The target was the DNA polymerase beta subunit from unclassified Mycoplasmatales, possibly a single domain of it.

Target sequence: MNLQLEEKHWKIVHQILSKYPYKFYAYGSRVKGNASKFSDLDLCYREEVPLSTISQIREEFIESNLPFEVELVNWKHMRPRFRELIKEDLTRLD

Starting minibinder sequence: SRRRELREAKRVLRFLSRRLARRARRLRGGEASEEDREQVRETLENILEALTEFPYFGSFEEQLKAVGTLASLEEFLRDLGREVEEVLQ

Modelled complex:
Amino acid sequence: MNLQLEEKHWKIVHQILSKYPYKFYAYGSRVKGNASKFSDLDLCYREEVPLSTISQIREEFIESNLPFEVELVNWKHMRPRFRELIKEDLTRLD
Amino acid sequence: SRRRELREAKRVLRFLSRRLARRARRLRGGEASEEDREQVRETLENILEALTEFPYFGSFEEQLKAVGTLASLEEFLRDLGREVEEVLQ
Repeated sequence: MNLQLEEKHWKIVHQILSKYPYKFYAYGSRVKGNASKFSDLDLCYREEVPLSTISQIREEFIESNLPFEVELVNWKHMRPRFRELIKEDLTRLD
Repeated sequence: SRRRELREAKRVLRFLSRRLARRARRLRGGEASEEDREQVRETLENILEALTEFPYFGSFEEQLKAVGTLASLEEFLRDLGREVEEVLQ
């Protein structure tokens, strides 16, 4: 998996996301290899996920010990040009 | 560029300052658990790492020496954020 993320932080991300029956994808600097230690982790989902579930996942990231923000965005709400720019970089988290 | 690095530094400090404020409120609320204390320690470690990541912060060494409480650290981070904003203007 091509994701610029320390092993200890990956374990936290995986522990949170694996509780939910949805596919999540990373994009942005941590996939492209130009992230710093404190860069955001940019995530998206393409399935229909209840809003309450998204809120719960966001809260779990907020309460975690990750030293960076986790952005979680609905793929369908992204601007079409932005989707075109990142589609080849999407990295499934599993 | 230096301006891009300062903007990133500001974003990181704001995130960690908000986290510290939230976690420090839990300690002030009465019975603090060991998990509450560990969360504050982890936040402090992340703040120290962030301060060393950005060389600009070396000029605040004297203010950093005066930090001895959670409240003084929160104030230090607010002052630092204000200084970065002034440079970015």

All structures and outcomes described here were computed, and none was measured experimentally.

## Variant 1

With E8F/N46H, the binder's predicted hold on the target tightened greatly. On helix 1, E8 had hydrogen-bonded to target S36, whereas F8 lay against target F38 and S39. On helix 2, N46 had only grazed the target, while H46 packed against its N65 and P67. Binder R11 also gained a salt bridge to target E69. The new rings probably covered this target surface better, though their contributions could not be separated. This variant became the template.

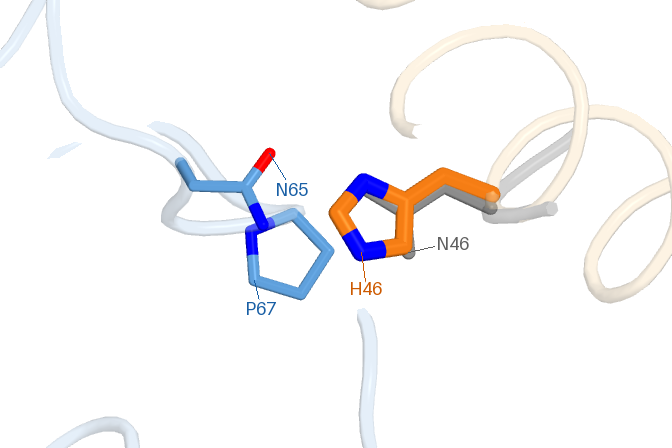
N46H beside target N65 and P67, with the old side chain in gray, the new one in orange and target residues in blue. Throughout, dashed lines are the polar contacts of just the one model drawn; the description keeps to bonds found in a majority of the models.

## Variant 2

Binding was modelled for R19T/R22N, which hurt it badly. These helix 1 arginines had reached a target segment running from helix into loop: R19 hydrogen-bonded to the backbone of S64 and L66, and R22 formed a salt bridge with E63. Neither replacement kept a stable contact, presumably for lack of reach, and the edits were dropped.

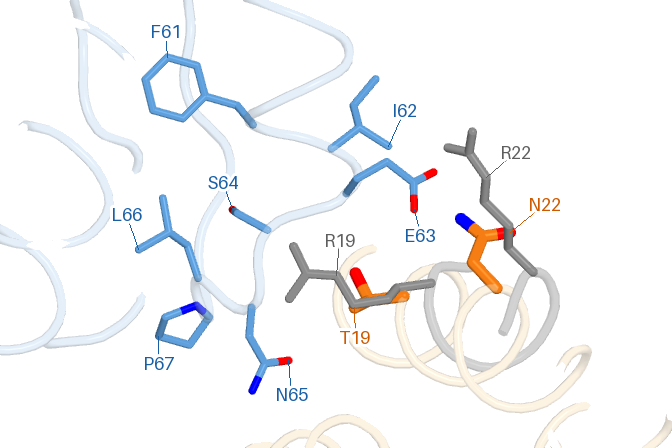
R19T/R22N facing the target stretch from F61 to P67.

## Variant 3

For R19Q/E61I, predicted binding improved relative to the template. Q19 gave up the arginine's hydrogen bond to the backbone of target S64 but kept the bond to L66, suggesting that a neutral polar side chain could serve here. Binder position 61, on helix 3, made no lasting target contact before or after. The contacts did not settle which edit helped, and both were carried forward.

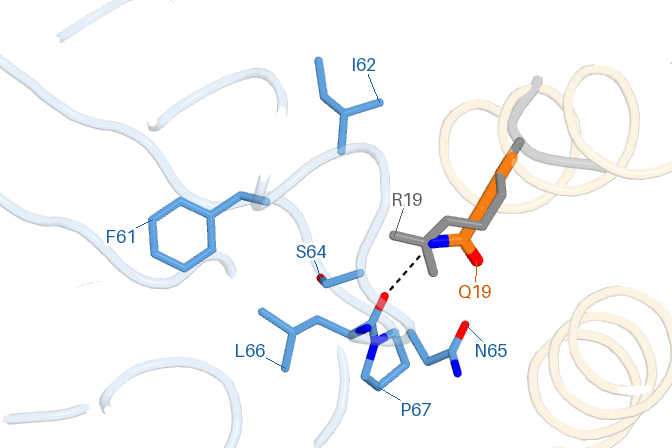
R19Q near target I62, S64 and L66.

## Variant 4

With R23S/E42Y, the computed hold loosened sharply. S23 lost the hydrogen bonds that R23 had made from helix 1 to target N65 and the backbone of E63 and S64, and binder R26 lost its salt bridge to target E63. On helix 2, Y42 still lay against target N65 but hydrogen-bonded to target H9 instead, while binder Q39 picked up a bond to N65. Losing the arginine's network was a plausible cause, although the tyrosine may have contributed. The template stood.

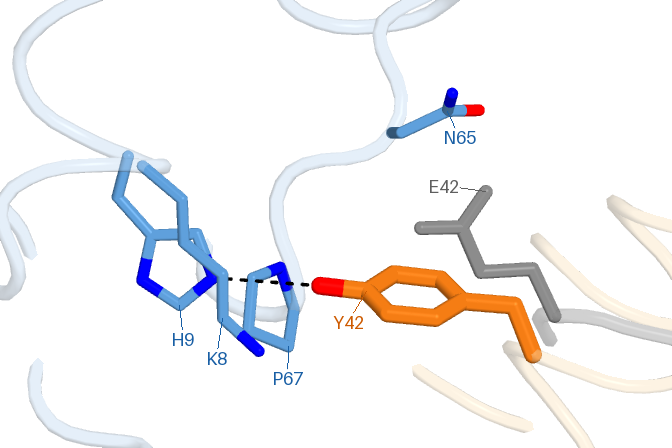
E42Y with target K8, H9, N65 and P67.

## Variant 5

Binding was computed for E42D/A50E, which damaged it severely. The variant could not be placed reliably on the target, so its contacts were unknown. In the template, E42 had hydrogen-bonded to target N65, and A50 on helix 2 had sat against target F38. A larger, charged side chain likely fitted poorly beside that ring, and the shorter aspartate may have fallen short of N65. Neither edit was kept.

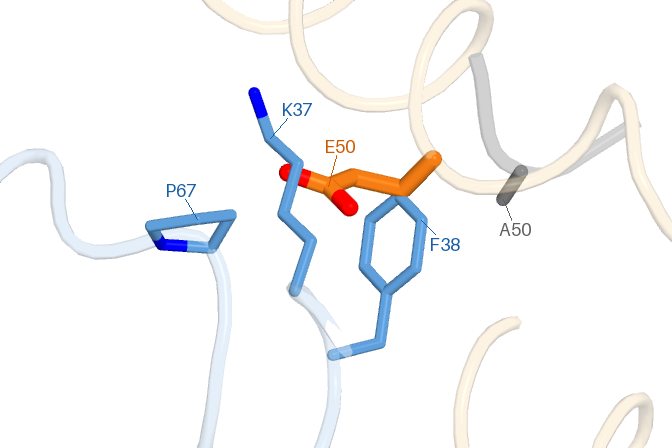
A50E superimposed on the template's pose, near target K37, F38 and P67.

## Variant 6

For E42Y/E49W, predicted binding fell far below that of the template, which was retained. Y42 lay against target N65 and hydrogen-bonded to its backbone. On helix 2, W49 touched target K37 and F38 but could not form the glutamate's salt bridge with K37. Binder Q19 also moved its hydrogen bond from the backbone of target L66 to that of I62. The added aromatic bulk may have disturbed how the helices sat.

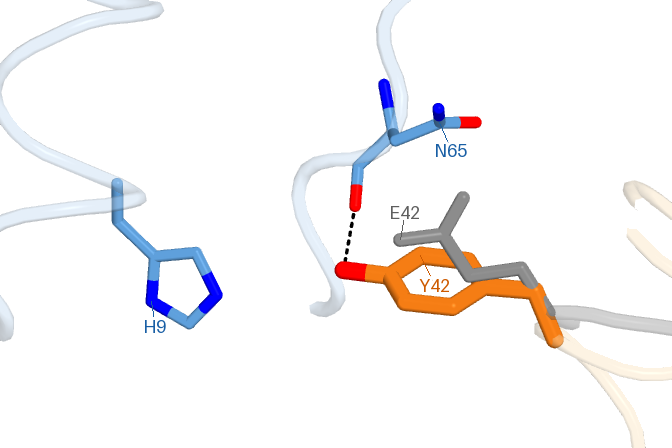
E42Y next to target H9 and N65.

## Variant 7

With R11K/E49V, the modelled hold was essentially unchanged. On helix 1, K11 preserved the arginine's salt bridges to target D40 and E69. V49 gave up the salt bridge to target K37 but packed against K37 and F38, and binder R23 lost its bond to the backbone of target E63. The charge at binder position 49 thus appeared dispensable, at least in this pairing. The edits were not adopted.

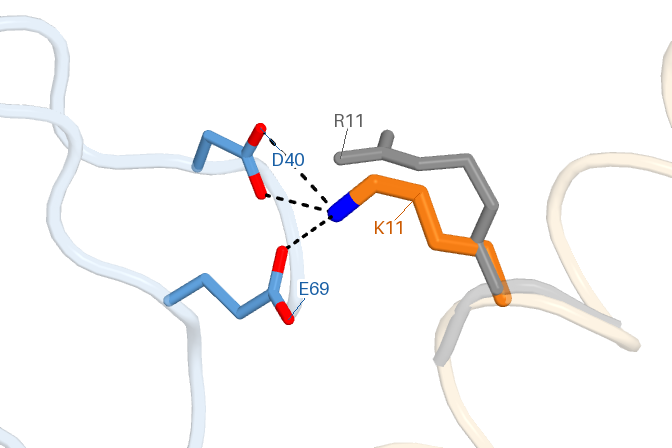
R11K opposite target D40 and E69.

## Variant 8

Binding was modelled for T69S, which weakened it. This binder loop position made no stable contact with the target as either residue. Elsewhere, binder Q19 lost its hydrogen bond to the backbone of target L66, and binder R23 its bond to target N65. The effect was presumably indirect, but the contacts did not reveal how removing a methyl group produced it. T69 stayed.

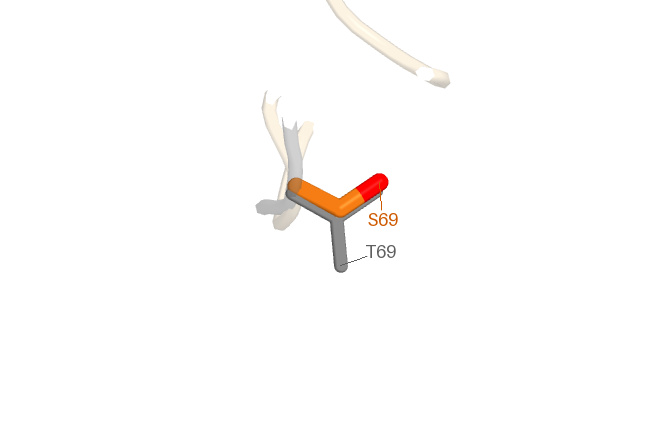
T69S, with no target residue near enough to be shown.

## Variant 9

For R11H/F15D, computed binding deteriorated steeply from the template's, and no dependable complex emerged. F15 had packed from helix 1 against target P67, F68 and E69, while R11 had paired with target D40 and E69. Replacing the ring with a carboxylate and removing most of the neighbouring positive charge would be expected to suit this partly hydrophobic, partly acidic patch poorly. Both edits were discarded.

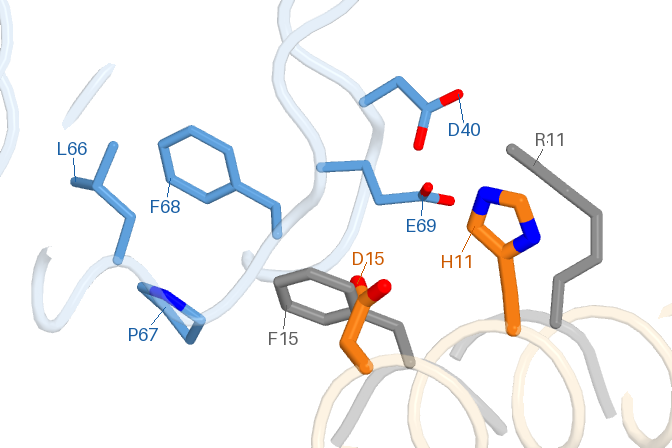
R11H/F15D overlaid on the template's pose, with target D40 and L66 through E69.

## Variant 10

With V12Y/H46I, the predicted hold became much looser, and the binder's placement was uncertain. V12 on helix 1 had rested against target F38, and H46 against target P67. Tyrosine may have been too large for the valine's space, and branched isoleucine may have matched the proline less well than a flat ring did. The template was kept.

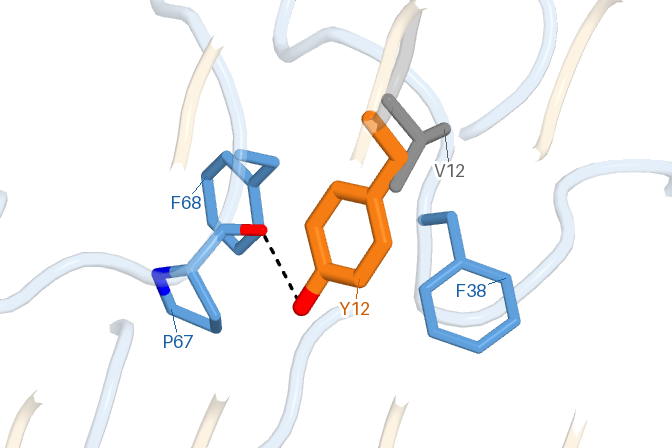
V12Y among target F38, P67 and F68.

## Variant 11

Binding was computed for E42I, which helped it. The glutamate had both packed against and hydrogen-bonded to target N65, and isoleucine kept only the packing. Binder Q19 also lost its bond to the backbone of target L66. Since the gain came despite these losses, a reasonable inference was that partly burying the carboxylate had cost more than its hydrogen bond returned. E42I joined the template.

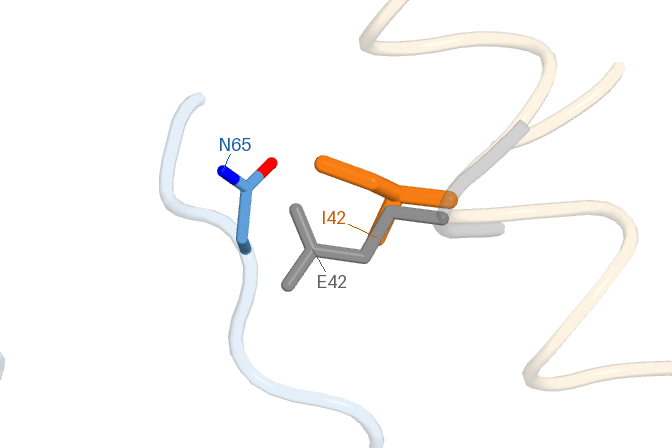
E42I alongside target N65.

## Variant 12

For Q39I/E49P, modelled binding was far poorer than the template's, and no trustworthy arrangement was found. Binder Q39 had hydrogen-bonded to the backbone of target E63, and E49 had paired with target K37. Neither new side chain could make such interactions, and proline probably distorted helix 2 as well. The edits were set aside.

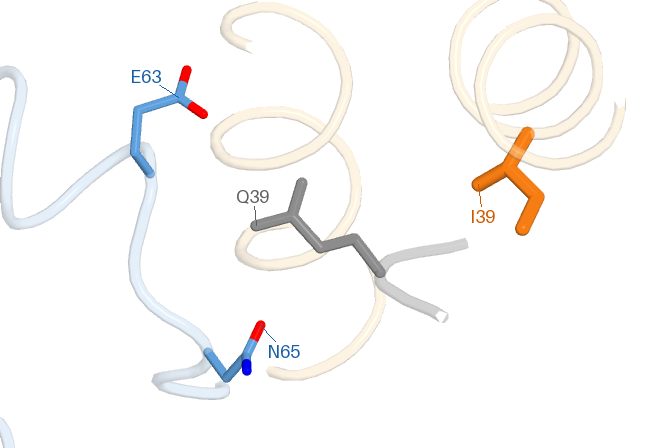
Q39I placed on the template's pose, beside target E63 and N65.

## Variant 13

With V12R/E31F, the computed hold loosened. R12 retained the valine's packing on target F38 and added a hydrogen bond to its backbone and salt bridges to target D40 and E69. Binder F54 also came against F38, while binder loop position 31 had no stable contact either way. These richer contacts did not explain the loss; desolvating the arginine or exposing F31 might have outweighed them. Neither edit went forward.

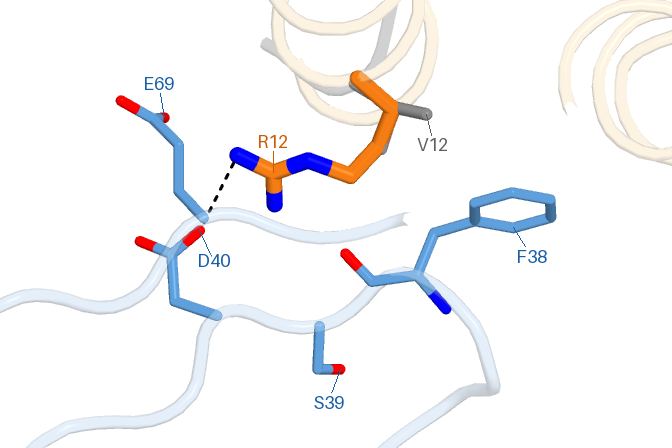
V12R with target F38, S39, D40 and E69.

## Variant 14

Binding was modelled for R11K/R23W, which impaired it heavily and left the docking unresolved. R11 had paired with target D40, and R23 had hydrogen-bonded to the backbone of target E63 and S64. Because R11K had been tolerated in variant 7, suspicion fell mainly on tryptophan, a poor substitute for arginine's flexible reach and hydrogen-bond donors. The template remained.

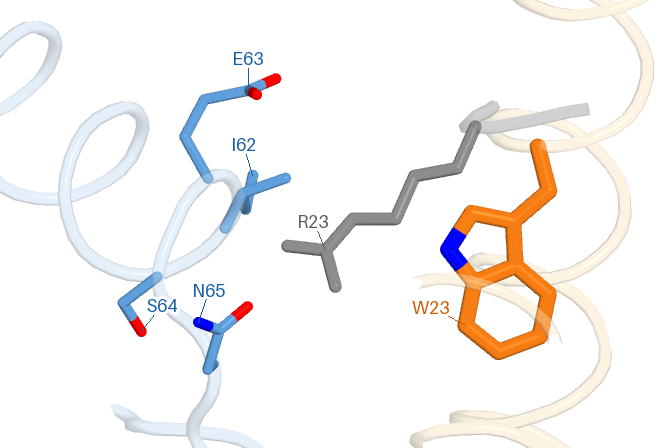
R23W mapped onto the template's pose, facing target I62 through N65.

## Variant 15

For E49F, predicted binding deteriorated greatly relative to the template, with no reliable bound structure. The edit removed the charge that had paired with target K37, but so had E49V in variant 7, with no net penalty. Aromatic bulk near target K37 and F38 was therefore the likelier problem, consistent with the variant containing E49W. E49 was retained.

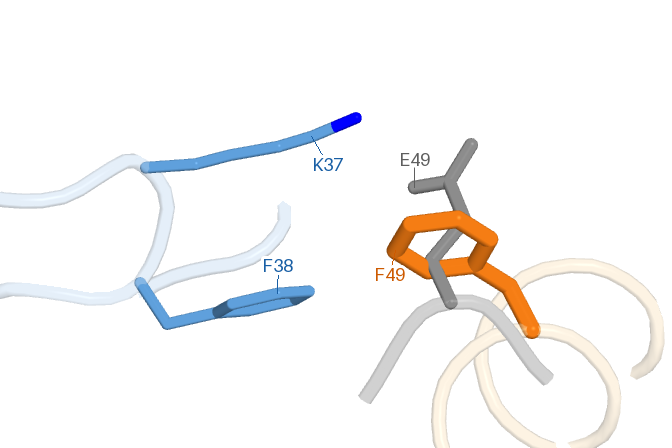
E49F superimposed on the template's pose, by target K37 and F38.

## Variant 16

With R11N/R26K, the predicted hold stayed about the same. On helix 1, K26 maintained the arginine's salt bridge to target E63, whereas N11 lost the bridge to target D40 and found no stable substitute. This suggested that the charge at binder position 11 contributed little overall. The template was left as it was.

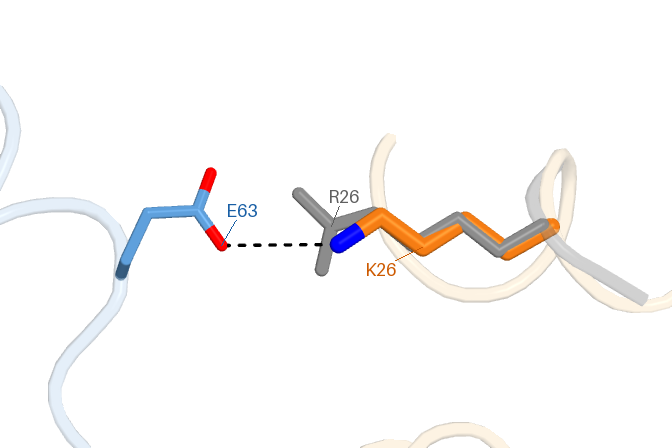
R26K opposite target E63.

## Variant 17

Binding was computed for V12I/A50Y, which hurt it greatly and gave no convincing placement. Binder V12 and A50 had both packed against target F38, from different helices. Enlarging them probably crowded that ring, with alanine to tyrosine much the bigger change, though neither was tested alone. The edits were rejected.

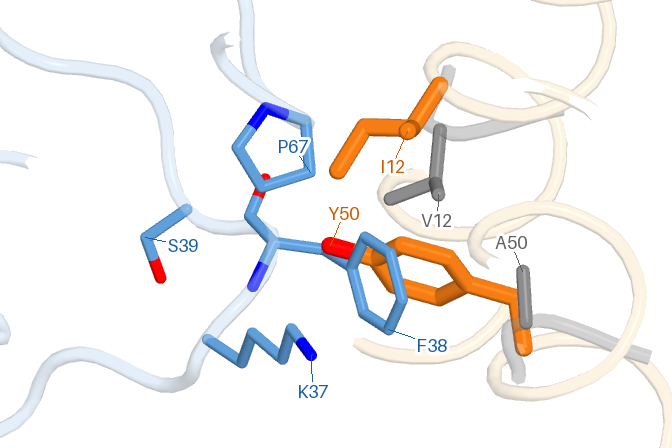
V12I/A50Y overlaid on the template's pose, with target K37, F38, S39 and P67.

## What the predictions favored

The best design was variant 11, which carried E8F/R19Q/E42I/N46H/E61I. It had a confidently modelled interface and was predicted to bind far better than the starting design.

Final sequence: SRRRELRFAKRVLRFLSRQLARRARRLRGGEASEEDREQVRITLEHILEALTEFPYFGSFIEQLKAVGTLASLEEFLRDLGREVEEVLQ

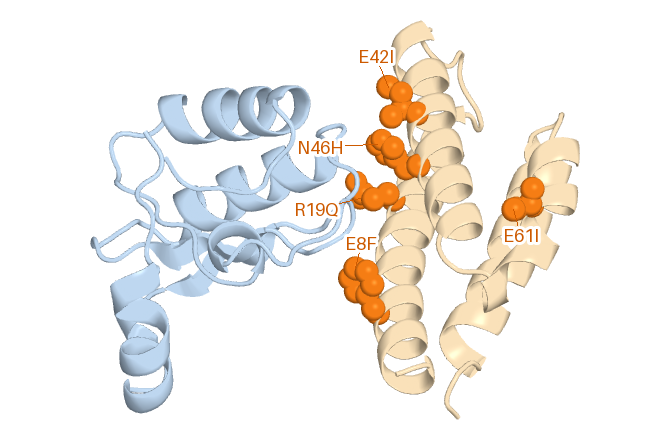
The final complex, with the target in pale blue, the binder in pale orange and side chains changed from the start as orange spheres.

The predictions favored a largely nonpolar binder face over target F38 and P67. Binder F8, V12, L16 and A50 surrounded F38, while F15, L16 and H46 covered P67. Rings appeared to suit binder positions 8, 15 and 46, and small side chains positions 12 and 50. Isoleucine at 42, against target N65, was the only gain traced to a single edit.

Around target I62 to S64, the models favored long polar side chains: binder Q19, R23 and Q39 hydrogen-bonded to the backbone, while R22 and R26 paired with target E63. Lysine appeared acceptable at 26. The salt bridges from binder positions 11 and 49 seemed more negotiable.

The predictions argued directly against phenylalanine at binder position 49 and serine at 69. Less directly, because the evidence came from paired edits, they argued against enlarging 12 or 50, placing acids at 15 or 50, shortening 19 and 22 together, replacing R23, and introducing tyrosine at 42 or proline into helix 2.